Minibinder design against a Eubacteriales NUDIX domain-containing protein

The target is a NUDIX domain-containing protein from Eubacteriales.

Target sequence: MMKHDCCFNKENNRFRYRTGAILIHDGKMLFVRSKFGGYYYMLGGGVHMGETSAACIEREFLEETGIEARAERLAVVCENFFLGVGGVIDGMDCHTLEFYYTMSLCGDVSRCRQFTDDGEELVWLPVEDIPDSDVKPAFIREIIHRILHDKETIHVIEERDRRSED

Starting binder sequence: EKLKSEVLPVEVKIQLPDGDVLTLRGQMRPDPKNPGVYMVELETDDGTVTMYPRPPDPDKPFKFDNSDDDDDDVTIKVTPLQ

Modelled complex:
């Protein structure tokens, strides 16, 4: 309430601006294991009005893990389009701009929390396992090695709600 | 008929912040501890997960309350199975 997400609605369209963290330590990438089981998702969150996406992911990372990390490189820019399901977004045309940063820890990894505030487990997955793991967003599976070896920002477009019309 | 809790089988769609939708099966029932409040029990690979969504609106899909929170948590849509 005191801070506002970079989010707005116009008619049936909803825009959001989000970040995510690609933090590799000792050959493993940090994820959150969903309490609904079966998948892992990246730490991240909505960008607030007046903050950079780099500041946002550093803030979100500290809030969730209890340890500081620095945003290093903007590795992925994703234009993400999907049909909203449930809640206040049900039936809306969602359009999310997503920035993903590689991160470096500013402290001892042993001080990282084991669970988020919502009680979901923080998990370190070996990078070599990511292509075969149910991670979200799914495009990370396909480009994680490219993210690690190339220094260019990768542009991704995701359209999830494509109807298959006969 | 005595006072029996009704258990309604449901499909639950959980939309992740990245837009992916996970579809689960579960049961919706009144919360025995809070009259007028419903809970949803989901069967997952790791066992049963219980959620306490807001009371249902009879004219809308059941939803998880995230209207007052700006975080990117999941959204939930509950549909009775028929």
């Amino acid at each position: 309430m005191m801070k506002h997400d970079c989010c707005f609605n116009k008619e049936n369209n909803r825009f959001r601006y989000r970040t995510g963290a690609i933090l590799i330590h000792d050959g493993k990438m940090l994820f959150v294991r969903s309490k609904f089981g079966g998948y892992y998702y990246m730490l991240g969150g909505g960008v607030h009005m007046g903050e950079t996406s780099a500041a946002c992911i550093e803030r979100e990372f500290l809030e969730e893990t209890g340890i500081e990390a620095r945003a290093e490189r903007l590795a992925v820019v994703c234009e993400n389009f999907f049909l909203g399901v449930g809640g206040v977004i049900d039936g809306m045309d969602c359009h999310t701009l997503e920035f993903y940063y590689t991160m470096s820890l500013c402290g001892d990894v042993s001080r990282c929390r084991q669970f988020t505030d919502d009680g979901e487990e923080l998990v370190w997955l070996p990078v070599e396992d990511i292509p075969d793991s149910d991670v979200k967003p799914a495009f990370i599976r396909e480009i994680i090695h490219r993210i690690l070896h190339d220094k260019e920002t990768i542009h991704v477009i995701e359209e999830r709600d494509r109807r298959s019309e006969d | 008929e005595k006072l029996k809790s009704e258990v309604l089988p449901v499909e639950v769609k959980i939309q992740l912040p990245d837009g992916d939708v996970l579809t689960l099966r579960g049961q919706m029932r009144p919360d025995p501890k809070n009259p007028g409040v419903y809970m949803v029990e989901l069967e997952t690979d790791d066992g049963t997960v219980t959620m306490y969504p807001r009371p249902p609106d009879p004219d809308k899909p059941f939803k998880f309350d995230n209207s007052d929170d700006d975080d990117d948590d999941v959204t939930i849509k509950v549909t009775p199975l028929q």

Every structure and outcome here is a model's prediction, and no binding was measured.

1. The Asp46→Arg, Ile76→Val mutant looks like a wash in the prediction. Binder loop residue Asp46 forms a salt bridge with target Arg33, whereas arginine lies against it, like charge to like. Valine in strand 6 grazes target Gly86 and Gly87, as isoleucine does. The pose shifts, perhaps absorbing the charge reversal, and the starting design remains the baseline.

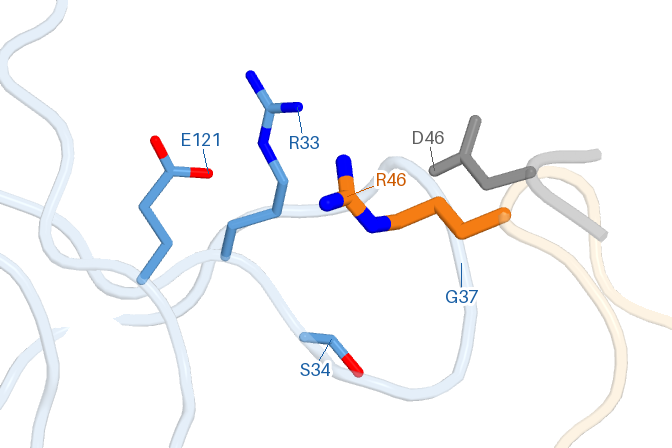
Asp46→Arg near target Arg33, Ser34, Gly37 and Glu121, with the old side chain gray, the new one orange and target residues blue. Here and below, any dashes link polar atoms that lie close in one sampled model; the text counts only contacts that most of the models share.

2. Given Gln15→Arg and Lys77→Met, the model expects weaker binding. In binder strand 1, Gln15 hydrogen-bonds to the backbone of target Leu83 and Val85; arginine keeps some packing but loses those bonds. In strand 6, methionine still rests on target Val85 but cannot form lysine's salt bridge with target Asp90. Either polar loss could be responsible, and neither mutation is kept.

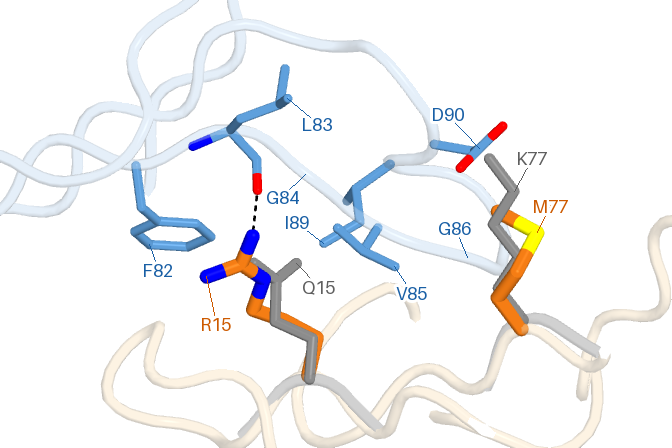
Gln15→Arg and Lys77→Met beside target Phe82 through Gly86, Ile89 and Asp90.

3. With Asp70→Pro and Asp73→Asn in place, the target is predicted to be engaged about as well as by the baseline. In this acidic binder loop, proline gives up a backbone hydrogen bond to target Arg16. Asparagine makes its own bond to Arg16 and removes a negative charge near target Asp118. Gains and losses may cancel, and the baseline stands.

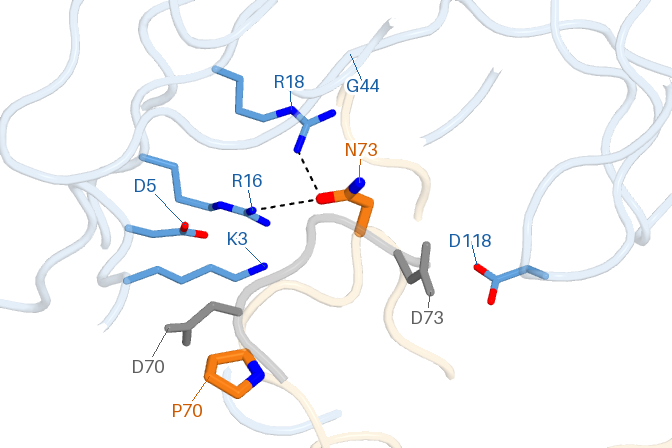
Asp70→Pro and Asp73→Asn near target Asp5, Arg16, Arg18 and Asp118.

4. The Leu22→Ile, Pro56→Thr mutant looks like an improvement in the model. Isoleucine in strand 2 covers target Tyr39 as leucine does, and loop position 56 has no stable contact either way, so the direct contacts do not explain the gain. Elsewhere, binder Ile76 gains a backbone hydrogen bond with target Gly87 and Pro17 meets target Arg18, while several salt bridges are lost or rearranged. Both mutations enter the baseline.

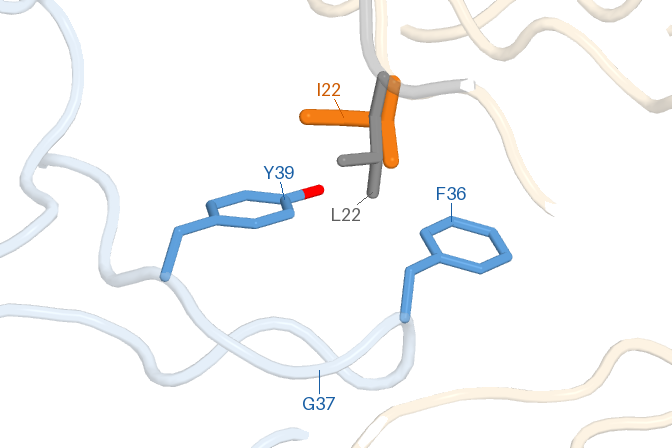
Leu22→Ile beside target Phe36, Gly37 and Tyr39.

5. Given Asp65→Arg and Asp70→Arg, predicted binding is essentially unaltered. Binder Asp65, in strand 5, only brushes target Gly87 and Val88, and loop residue Asp70 now only brushes target Asp5. Neither arginine finds a lasting partner, which probably explains why reversing both charges matters so little. The baseline is unchanged.

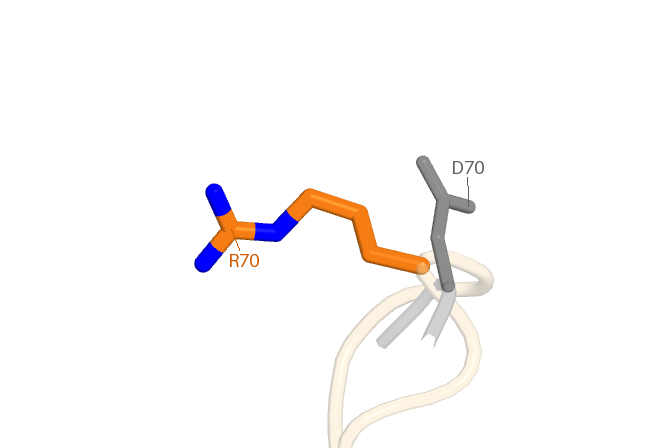
Asp70→Arg, with no target residue close enough to be drawn.

6. With Lys63→Leu and Asp65→His, the modelled binder engages the target better than the baseline does. Both sit in strand 5, which previously offered little at these positions. Leucine now packs against target Gly86, Gly87 and Asp90, while histidine lies on Gly87 and Val88 and hydrogen-bonds to the Val88 backbone. Glycines leave the main chain exposed, so this target loop plausibly suits both close nonpolar cover and a hydrogen-bonding partner. Both mutations are carried forward.

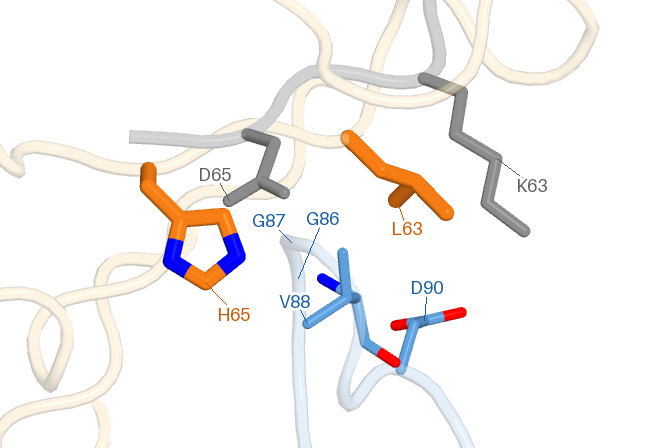
Lys63→Leu and Asp65→His at target Gly86, Gly87, Val88 and Asp90, with the old binder laid onto the new pose.

7. The Ile14→Gln, Leu63→Ala mutant is a predicted step backward. Glutamine in strand 1 keeps isoleucine's contact with target Phe36 and adds a hydrogen bond to target Tyr39. Alanine, however, loses leucine's hold on the target's Gly86 to Asp90 loop, and binder His65 loses its bond to target Val88. The shortened side chain is the likelier cause, though a polar group against Phe36 may also cost something. Neither is kept.

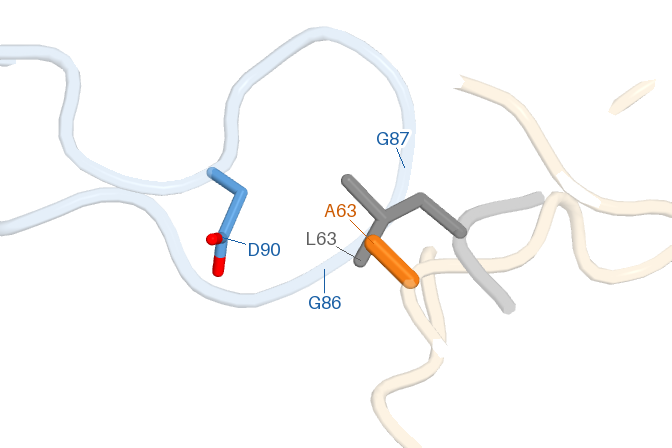
Leu63→Ala opposite target Gly86, Gly87 and Asp90.

8. Given Ile14→Leu and Asp71→Ile, the model expects much the same binding. Leucine preserves the nonpolar contact with target Phe36. Binder loop position 71, previously free of the target, now packs on target Asp5 and Cys7, but binder Asp73 loses its salt bridges with target Arg16 and Arg18 as Asp72 picks up Arg18. The loop seems merely to trade contacts, and the baseline stays.

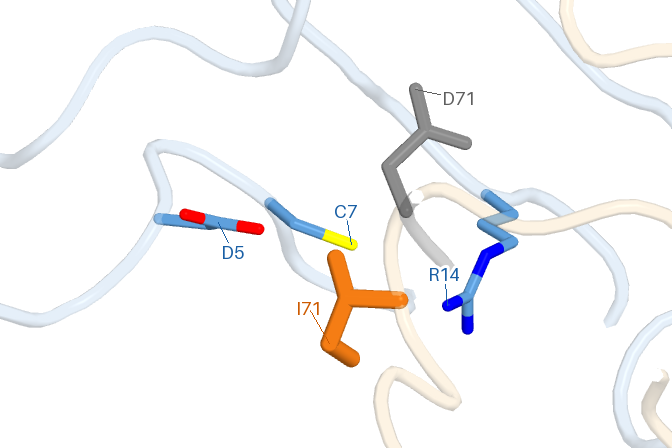
Asp71→Ile near target Asp5, Cys7 and Arg14, with the old binder laid onto the new pose.

9. With Leu42→Ile and Asp69→Glu, predicted engagement matches the baseline. Leu42 in binder strand 3 rests on target Phe36, which isoleucine scarcely reaches, and loop position 69 stays clear of the target. Binder Phe64 and Ile76 also lose their backbone bonds with target Gly87. The contacts do not explain why these losses are tolerated. Neither mutation is adopted.

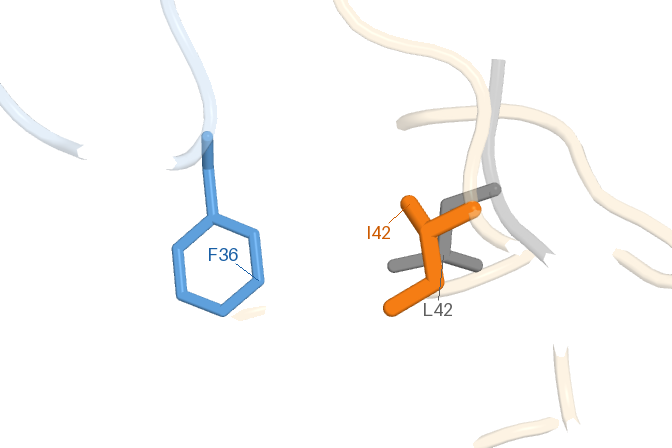
Leu42→Ile next to target Phe36.

10. The Asp18→Gln, Asp45→Pro, Asp70→Pro mutant comes out as a predicted improvement. All three are binder loop positions. Gln18 keeps the backbone hydrogen bond to target Asn80 but gives up aspartate's contacts with target Pro137 and Arg160, including a salt bridge. Pro45 settles against target Gly37, where aspartate only skims Gly38, and position 70 touches nothing consistently. Stiffer loops or less negative charge might help, but the credit cannot be divided. All three join the baseline.

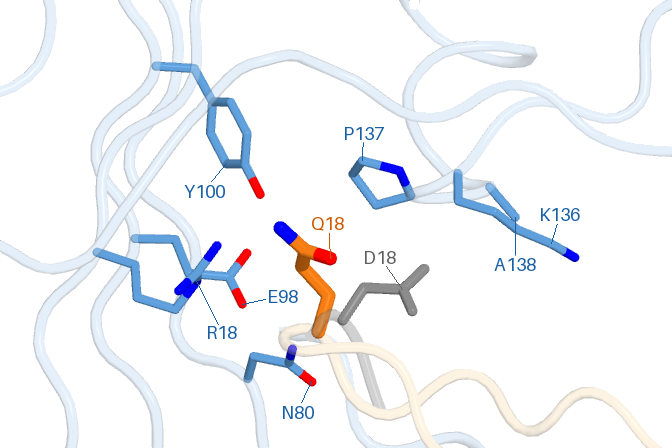
Asp18→Gln among target Arg18, Asn80, Glu98, Tyr100, Lys136 and Pro137.

11. Given Pro17→Leu and Leu24→Glu, the model expects diminished binding. Leucine in the binder loop packs on target Arg18 as proline does, but lacks proline's backbone rigidity. In strand 2, glutamate largely abandons leucine's contact with target Phe36 and gains no hydrogen bond in exchange. Either could contribute, as could the lost salt bridge between binder Asp73 and target Arg18. The baseline holds.

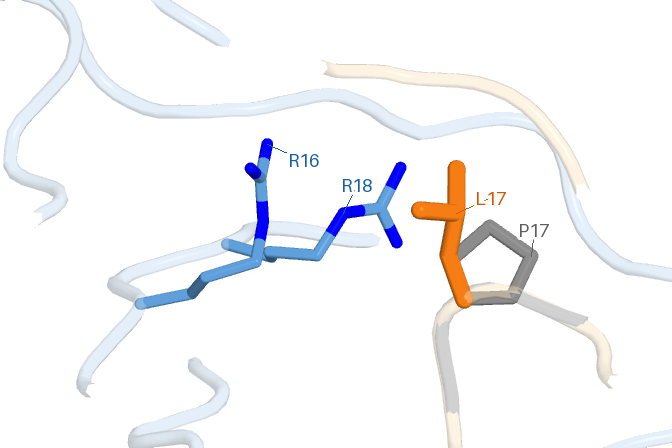
Pro17→Leu beside target Arg16 and Arg18.

12. With Gln18→Asn and Phe64→Ile, the target is engaged far worse than by the baseline, according to the model. Asn18 keeps the backbone bond to target Asn80 and adds one to target Arg160, so its contacts show no obvious damage. In strand 5, Ile64 loses phenylalanine's backbone pairing with target Gly87, and binder Thr56 and His65 come off the same loop. This suggests a displaced strand, although that bond also disappears harmlessly in mutant 9. Both mutations are dropped.

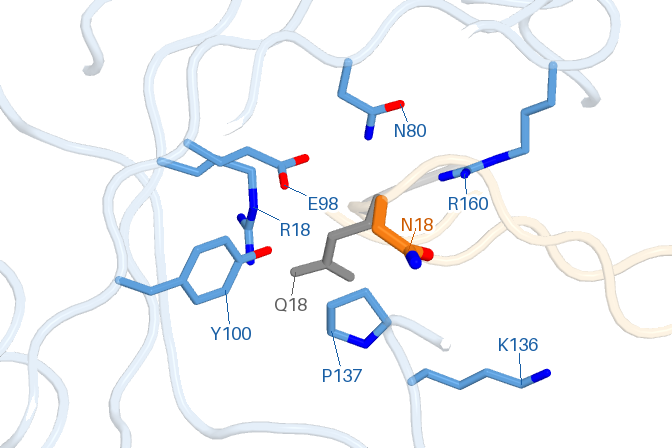
Gln18→Asn among target Arg18, Asn80, Glu98, Tyr100, Lys136, Pro137 and Arg160.

13. The Leu24→Arg, Asp71→Thr, Thr75→Ala mutant looks like a draw in the prediction. Arg24 trades packing on target Phe36 for hydrogen bonds to the backbone of Phe36 and Gly37. Thr71 removes a like charge near target Asp5. In strand 6, Ala75 lacks the hydroxyl with which threonine bonds to the backbone of target Val85, a loss that may offset the gains. The baseline is retained.

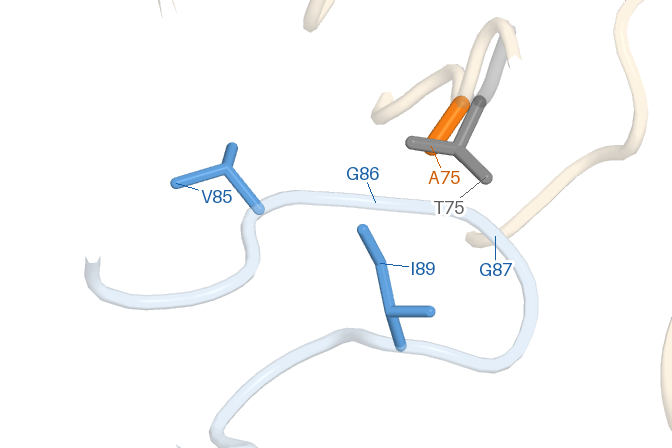
Thr75→Ala against target Val85, Gly86, Gly87 and Ile89.

14. Given Leu63→His and Phe64→Asn, predicted binding is weaker. Leucine's packing on target Gly87 and Asp90 disappears, as does phenylalanine's backbone bond with Gly87, and binder His65 leaves target Val88. With two hydrophobic residues made polar, strand 5 appears to let go of the target loop. Neither mutation is kept.

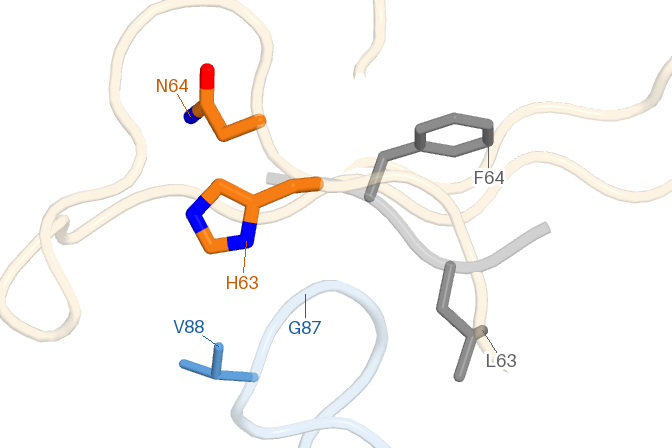
Leu63→His and Phe64→Asn near target Gly87 and Val88, with the old binder laid onto the new pose.

15. With Leu63→Val and Lys77→Arg, modelled engagement is far worse than the baseline's. Valine still reaches target Gly87 and Asp90 and adds Gly86. Arginine keeps the Val85 contact and the Asp90 salt bridge, though it no longer packs on Asp90. Binder Val21 loses target Val85, and Ile76 loses its backbone bond with target Gly87. These changes hardly account for so large a drop, but they hint that exact shape matters here. The baseline stays.

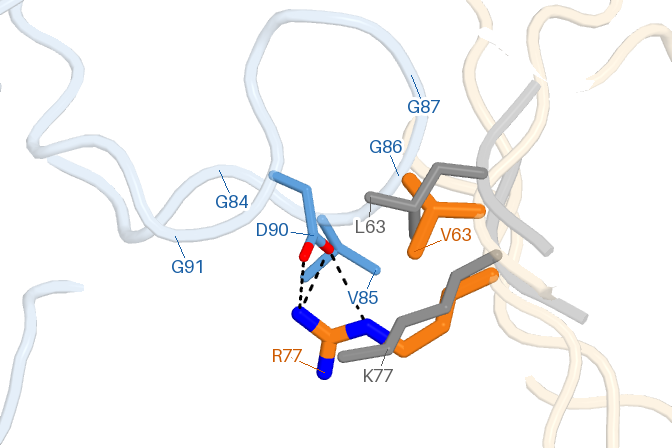
Leu63→Val and Lys77→Arg along target Gly84 through Gly87, Asp90 and Gly91.

16. The Leu24→Arg, His65→Gln mutant looks like a step forward in the model. Arginine again replaces leucine's packing with bonds to the backbone of target Phe36 and Gly37, and binder Pro45 and Asp46 gain contacts on that loop. Glutamine packs on target Val88 and restores the bond to its backbone that histidine loses in mutant 10. The difference from mutant 13 could reflect Gln65, the retained Thr75, or both. Both mutations enter the baseline.

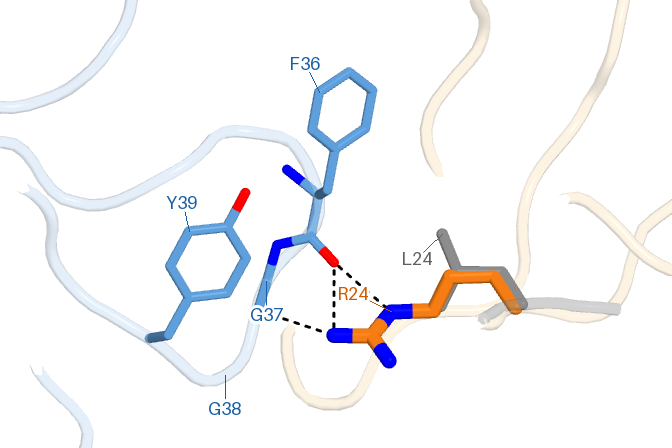
Leu24→Arg beside target Phe36, Gly37, Gly38 and Tyr39.

17. Given Leu16→Val, Val21→Met and Gln65→Ile, the model expects poorer binding. Val16 in strand 1 still meets target Tyr39 and Lys136, and Met21 in strand 2 still meets target Val85. Isoleucine cannot make glutamine's hydrogen bond and only grazes target Val88. Binder Arg24, Leu42 and Thr44 also lose their hold on target Phe36, so both target loops may be less well held. None is carried forward.

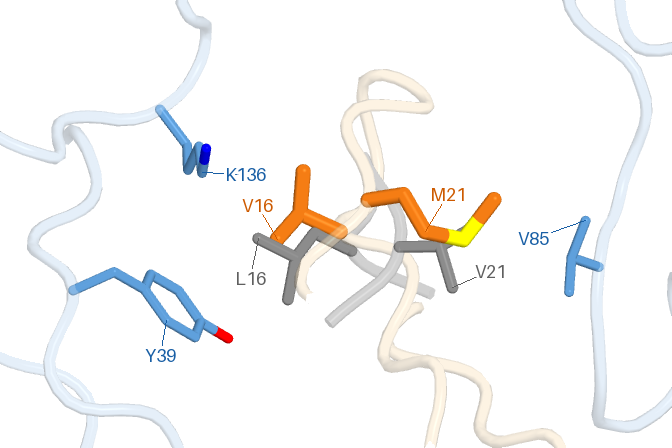
Leu16→Val and Val21→Met near target Tyr39, Val85 and Lys136.

18. With Leu63→Ala, Asn66→Asp and Asp71→Ala, predicted engagement falls below the baseline's. In the binder loop, Asp66 turns a glancing contact into a salt bridge with target Lys35, and Ala71 removes the like charge near target Asp5. Ala63 touches target Gly86 and Gly87 but no longer reaches Asp90, and binder Val21 leaves target Val85. As in mutant 7, shortening Leu63 is a plausible cause. The baseline is unchanged.

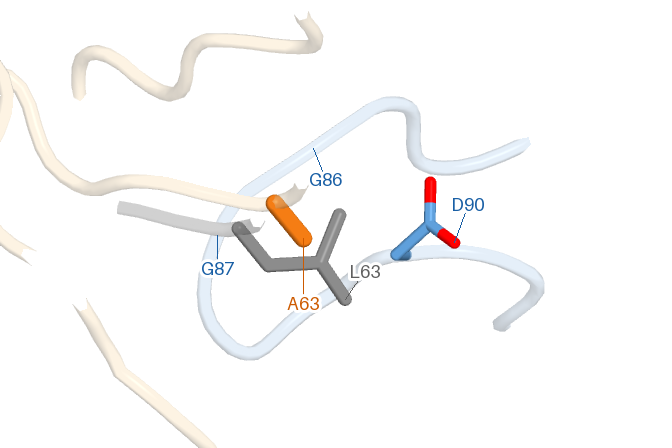
Leu63→Ala facing target Gly86, Gly87 and Asp90.

The best design overall is mutant 16, which carries Asp18→Gln, Leu22→Ile, Leu24→Arg, Asp45→Pro, Pro56→Thr, Lys63→Leu, Asp65→Gln and Asp70→Pro. Its predicted binding is far better than the starting design's, and the model is confident in its interface.

Final binder sequence: EKLKSEVLPVEVKIQLPQGDVITRRGQMRPDPKNPGVYMVELETPDGTVTMYPRPTDPDKPFLFQNSDDPDDDVTIKVTPLQ

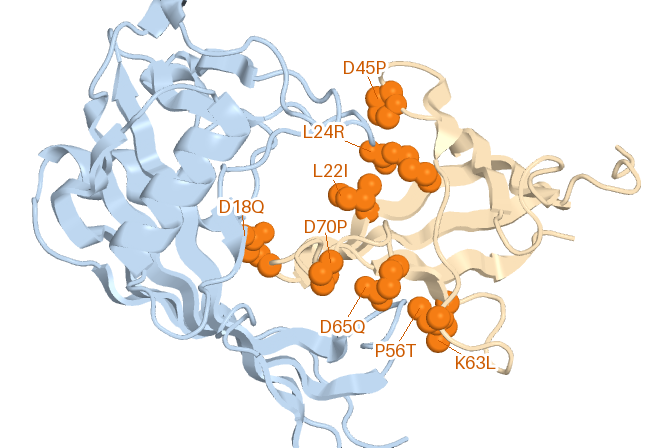
The final complex, with the target pale blue, the binder pale orange and side chains that differ from the start as orange spheres.

The predictions favor a binder that holds two target loops. Along the target's Leu83 to Asp90 stretch, they favor neutral hydrogen-bonding side chains at binder positions 15, 65 and 75 (glutamine, glutamine and threonine), leucine at 63, phenylalanine at 64 and lysine at 77 opposite Asp90, with the backbones of 64 and 76 pairing with target Gly87. Around target Phe36 and Tyr39, they favor nonpolar cover from binder positions 14, 16, 22, 42 and 51, with Pro45 against the neighboring glycines and Arg24 bonding to the loop's backbone.

The main thing to avoid is disturbing binder Gln15, Leu63, Phe64 or Lys77. Every mutant that replaces one of them is predicted to bind worse, even with conservative substitutions, although none isolates a single position. Glutamate at 24 and isoleucine at 65 also appear only in poorer designs. Adjusting charge in the acidic loop at binder positions 69 to 73 shows no clear benefit, and the gains coincide more often with close packing and hydrogen bonds to the target's backbone than with added salt bridges.